A phenylalanine on a helical face, with tryptophans, an isoleucine and several acidic side chains nearby, was the landmark of this site. The target was an ECF-subfamily RNA polymerase sigma-24 subunit from Bacteroidales, and the binder was a nanobody. All structures and outcomes here were computed, and none was measured in a lab.

Target sequence: MEEFIAGINKREEKSWGILFDFYYAPLCAYAEKFLRNHALAEDIVQETLIKIWTSSSIFDNKRHLTLYLYKAIYNNSICYLRSNRESTEINSTIENWSDTDFAATVKEELFRRLYEEIQKLPEQRRRIILLSIDGKSGKEIAELLKISPNTVKGQKSKALEALRRNTKNTPLIFLL

Starting nanobody: EVQLVESGGGLVQAGGSLRLSCVASGITLGNNLMAWYRQPPGNERDWVATIGRRATALADSVKGRFTVSRDNAKNTLYLQMNSLEPEDTATYYCWDLRNKIWGQGTLVTVSS

Predicted starting complex, target first:
Amino acid sequence: MEEFIAGINKREEKSWGILFDFYYAPLCAYAEKFLRNHALAEDIVQETLIKIWTSSSIFDNKRHLTLYLYKAIYNNSICYLRSNRESTEINSTIENWSDTDFAATVKEELFRRLYEEIQKLPEQRRRIILLSIDGKSGKEIAELLKISPNTVKGQKSKALEALRRNTKNTPLIFLL
Amino acid sequence: EVQLVESGGGLVQAGGSLRLSCVASGITLGNNLMAWYRQPPGNERDWVATIGRRATALADSVKGRFTVSRDNAKNTLYLQMNSLEPEDTATYYCWDLRNKIWGQGTLVTVSS
Repeated sequence: MEEFIAGINKREEKSWGILFDFYYAPLCAYAEKFLRNHALAEDIVQETLIKIWTSSSIFDNKRHLTLYLYKAIYNNSICYLRSNRESTEINSTIENWSDTDFAATVKEELFRRLYEEIQKLPEQRRRIILLSIDGKSGKEIAELLKISPNTVKGQKSKALEALRRNTKNTPLIFLL
Repeated sequence: EVQLVESGGGLVQAGGSLRLSCVASGITLGNNLMAWYRQPPGNERDWVATIGRRATALADSVKGRFTVSRDNAKNTLYLQMNSLEPEDTATYYCWDLRNKIWGQGTLVTVSS
């Protein structure tokens, strides 16, 4: 997976094929929540991927790439809606979003389906995942829960494995 | 069976033009993300152009000289290459991102 990010940064075709397999359908589903139109969602996702491909953007890891992609899709979808004044009802939550609220509100909406699976985890694993979503480091989680950092790492690894199986390996796992 | 077949390559003098075609069979190109890559002799494949339903992008080295387009009725992707330079000499491949298939390639040789 380190090779995946390196290949993305070099704009290698193999890595971008893998990106398509993993991200395209989830990003289209996400865009469709705002746009209420599948063909338009595909257009927005395609335009976004093309812009990133031709840009100088460099990603540190899968978390960085995933957050970047979802933020880009959100911003481009909202920009489209504002410019075109679609006759379809605009979600009031979308109208009230600001750049400062993006991370918090977007995380809640992005993670809605994933939260159902998180709730099925054993309590300690669930707490570790929720603290990770809240931005705590493994060290901070260990201090908060009064357990070793190795225990946090092991429990998080088991939680992520279960979540990947139960969510068909959603890209949102990389944000945990 | 799913295939992409490139054609239109050949020998051309610097400053000349060529139009490459990529015909798909066994699949419908539709609005898929499609790309052109090229592999200079002894080198890795380099990205040239990408096309979606409405958006296109070109590598900096070919902007202003190359144009990418598609004709969905003919299930064909095109690369129009103008003002060719010796550095454009390569085997040109089309790539379907959704189906992850390559064409066999068509050789373009640009002589000085």

Numbering runs sequentially along each chain, without an antibody scheme.

The first mutant was L33G, in CDR1, where the leucine had rested against the target's F20, Q46 and I50. It scored below the starting design. Glycine only grazed Q46 and I50, and the binder's A55 lost target E47. Binder residues A35, T50 and W95 gained contact with target W53, but apparently that could not replace the leucine's hydrophobic packing.

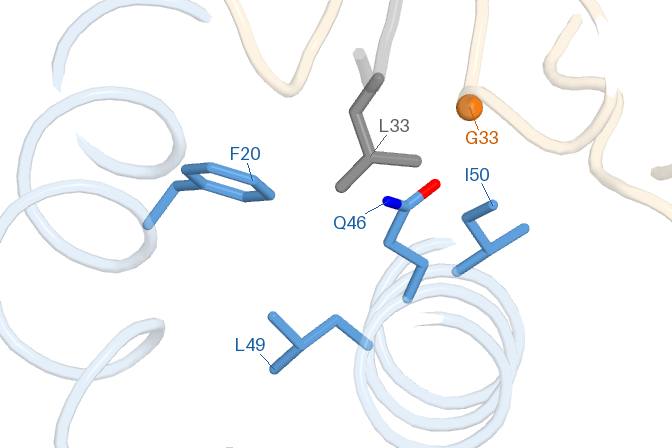
L33G beside target F20, Q46, L49 and I50, with the old side chain gray, the new residue orange and the target's residues blue. Only one of the repeated predictions is pictured each time, with dashes for its possible hydrogen bonds; only those that persist from model to model count as bonds in the text.

L33F put an aromatic ring in place of the same leucine. The modelled interaction got weaker. Phenylalanine kept the leucine's partners and also reached target L49, while the binder's R54 stopped packing against target D43. The bulkier ring may have fitted only at its neighbours' expense.

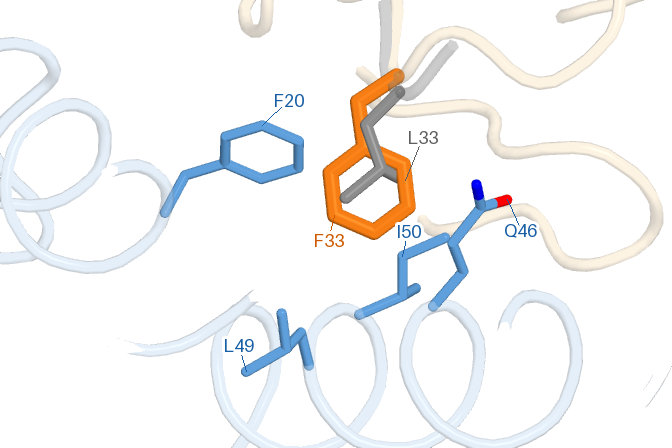
L33F with target F20, Q46, L49 and I50.

In CDR3, L97I replaced a leucine that had only brushed target F20. This was a better predicted binder than the start, and the mutation was carried forward. Isoleucine sat firmly against F20. The two side chains are isomers, so the gain probably came from shape, with a branch nearer the backbone meeting the ring more snugly.

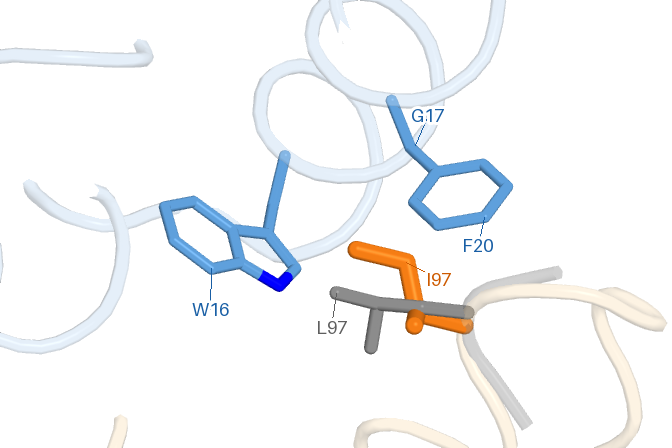
L97I with target W16, G17 and F20.

I97S exchanged that isoleucine on target F20 for a small, polar serine. The mutant scored below the best design so far. Serine still touched F20, and the salt bridge from binder R98 to target E42 disappeared. The likely cost was having less nonpolar surface to lay against the ring.

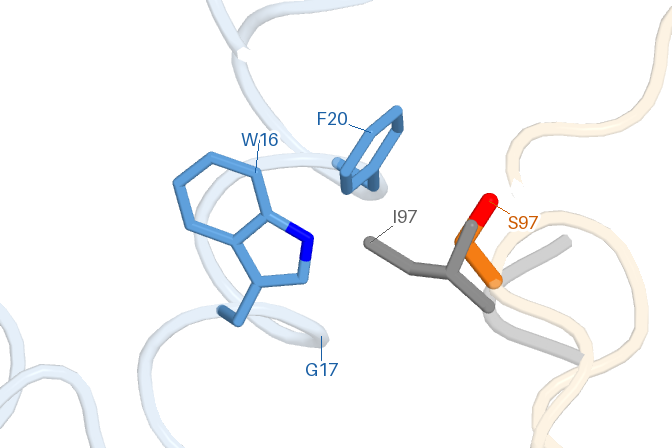
I97S with target W16, G17 and F20.

Next door, R98E reversed the charge of an arginine that had leaned on target F20 and paired with target E42. The modelled interaction was essentially unchanged, and the arginine stayed. Glutamate lost the salt bridge but kept the F20 contact. The ion pair seemed to contribute little, as is common when water competes for the charges.

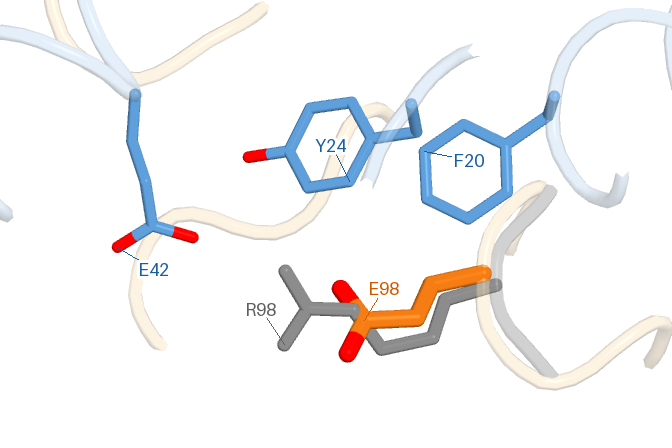
R98E with target F20, Y24 and E42.

I97H offered target F20 an imidazole ring in place of the isoleucine. The result was a poorer predicted binder. Histidine still met F20, but the binder's W95 lost target E13, its K100 shifted its packing from target G17 to D21, and its R53 settled against target D43. A flat, polar ring probably suited this spot less well than a branched hydrocarbon.

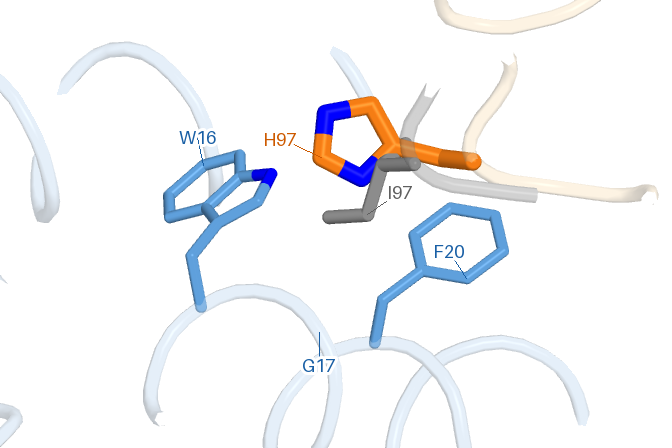
I97H with target W16, G17 and F20.

W95K put lysine in place of a CDR3 tryptophan that, in the best design so far, lay against target E13 and G17. It scored far below that design. Lysine found no lasting partner and the nanobody shifted on the target, losing the packing of its R54 on D43 and its K100 on G17. A glycine leaves a shallow hollow on a helix, which the broad indole plausibly covered in a way that a thin, charged chain could not.

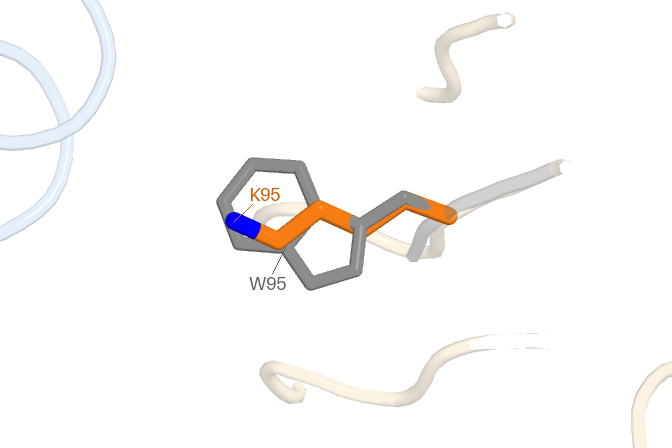
W95K, with the old binder laid onto the new pose and no target residue close enough to draw.

Back in CDR1, L33P substituted proline for the leucine touching target F20, Q46 and I50. The modelled interaction weakened. Proline held on to F20 alone, although binder R53 gained packing against target D43. Its ring presumably lacked the reach to span the patch, and may also have constrained the backbone.

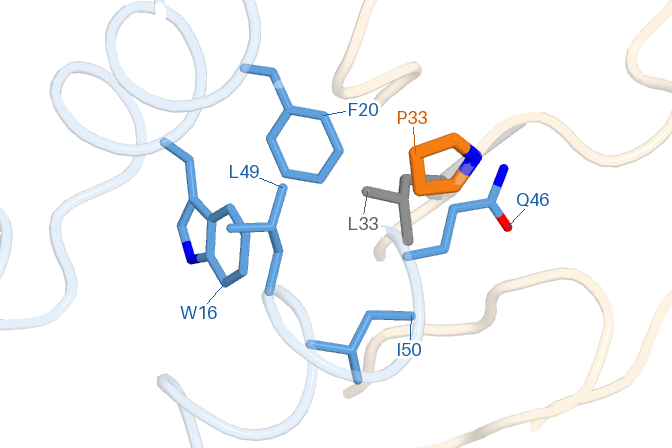
L33P with target W16, F20, Q46, L49 and I50.

L33E placed a negative charge among those same partners of the leucine. This mutant was a poorer predicted binder than the best design so far. Glutamate touched target F20 and Q46 and hydrogen-bonded to Q46, but let go of I50, which the binder's A57 now contacted. The hydrogen bond probably did not repay the cost of partly burying a carboxylate.

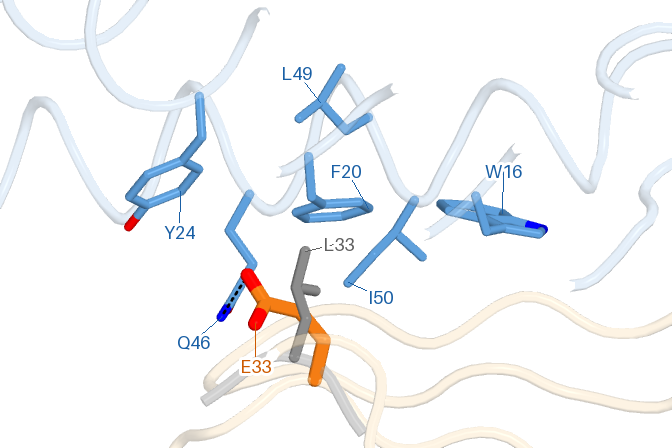
L33E with target W16, F20, Y24, Q46, L49 and I50.

In CDR2, T56S removed a methyl group from a threonine that had only skimmed target I50. It scored about level and was not kept. Serine made the same glancing contact, suggesting that the methyl had done little at the interface.

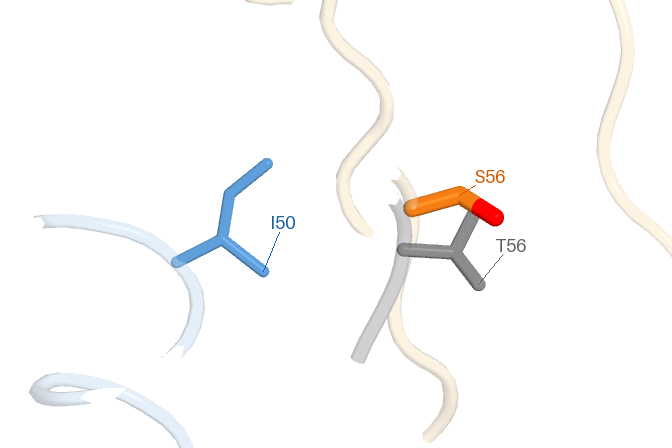
T56S with target I50.

R53K changed a CDR2 arginine that had formed a salt bridge with target D43 and a backbone hydrogen bond to target Q46. The modelled interaction got weaker. Lysine preserved both and added packing against D43, while the binder's W95 lost target E13. The local contacts did not explain the result, though that lost contact hinted at a subtle change in seating.

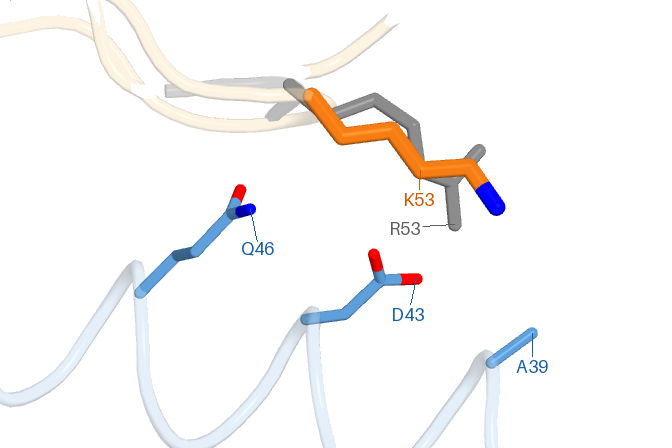
R53K with target A39, D43 and Q46.

A57I enlarged a CDR2 alanine that had sat against target T54. The mutant scored below the best design so far. Isoleucine touched both I50 and T54 on the target, so added contact was no guarantee of a gain. Its bulk may have kept the surrounding binder surface from settling onto the helix.

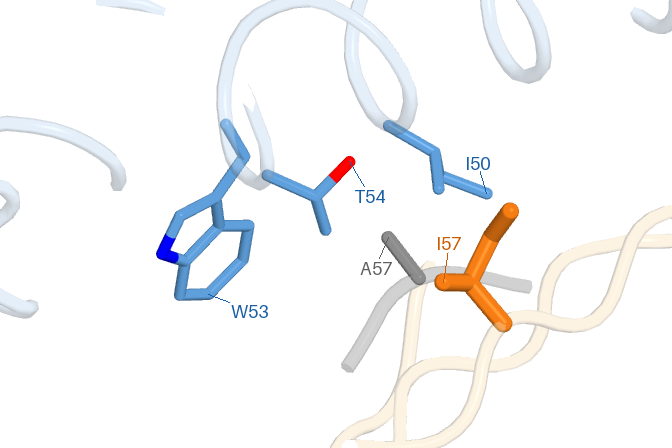
A57I with target I50, W53 and T54.

A57G instead removed the methyl group that had touched target T54. The modelled interaction got stronger, and A57G joined L97I in the best design so far. Glycine made only faint contact with target I50 and T54. With glycine above alanine and alanine above isoleucine, relief of crowding was a reasonable inference, though backbone freedom could also have helped.

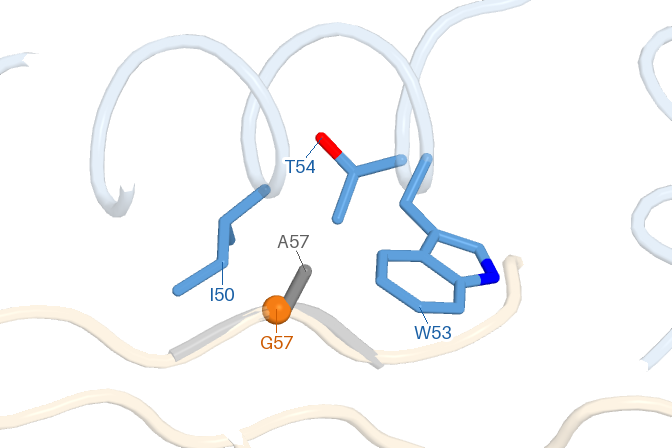
A57G with target I50, W53 and T54.

On that background, R98K swapped the arginine contacting target F20 and E42 for another positive residue. It was neither a better nor a poorer predicted binder, so the arginine remained. Like glutamate earlier, lysine lay against F20 without bridging to E42, again suggesting that the salt bridge was dispensable.

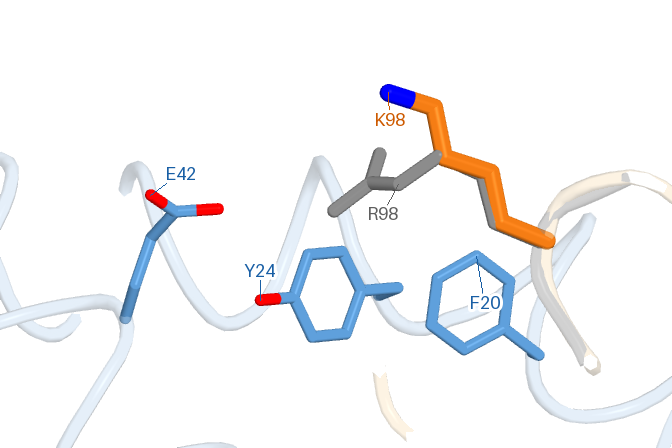
R98K with target F20, Y24 and E42.

A55Y introduced tyrosine where a CDR2 alanine had touched target E47. The modelled interaction held about steady, and the mutation was not adopted. Tyrosine packed against E47 and hydrogen-bonded to it, but binder R54 lost its salt bridge to that same glutamate. One polar interaction appeared to have been traded for another.

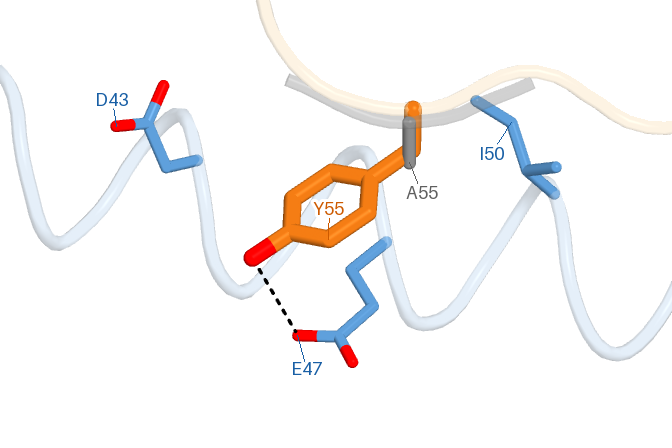
A55Y with target D43, E47 and I50.

The best design overall carried L97I and A57G. It was a far better predicted binder than the starting nanobody, although confidence in its modelled interface was moderate.

Final nanobody: EVQLVESGGGLVQAGGSLRLSCVASGITLGNNLMAWYRQPPGNERDWVATIGRRATGLADSVKGRFTVSRDNAKNTLYLQMNSLEPEDTATYYCWDIRNKIWGQGTLVTVSS

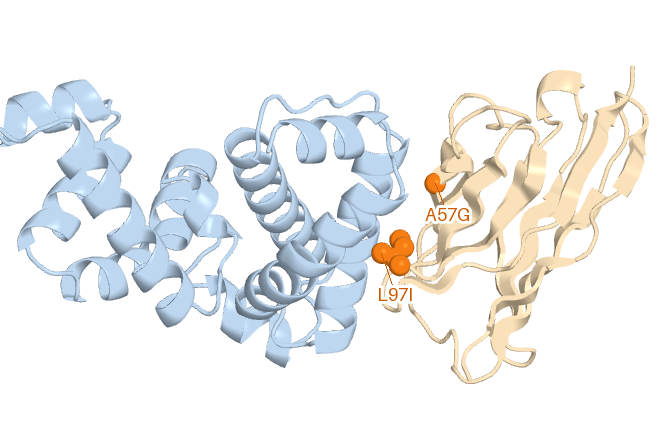
The whole final complex, with the target pale blue, the binder pale orange and the L97I and A57G sites marked by orange spheres.

What the predictions favored against this target was well-fitted nonpolar packing. On the binder, that meant leucine at 33 to span target F20, Q46 and I50, isoleucine at 97 against target F20 and W53, and the broad ring of tryptophan at 95 over target E13 and G17. In CDR2, they preferred arginine to lysine at 53, facing target D43, and glycine at 57, beside target I50 and T54. Binder positions 55, 56 and 98 tolerated the substitutions tried.

The final model also set the binder's framework residues Y37, W47 and W102 against the patch formed by target R11, E13, W53 and T54. Binder R54 paired with target D43 and E47, and binder K100 with target D21. None of these was mutated, so their importance remained untested.

The changes to avoid, by these predictions, were shrinking, enlarging or charging the binder's L33, putting a polar residue at 97, adding bulk at 57 and, most of all, trading the tryptophan at 95 for lysine.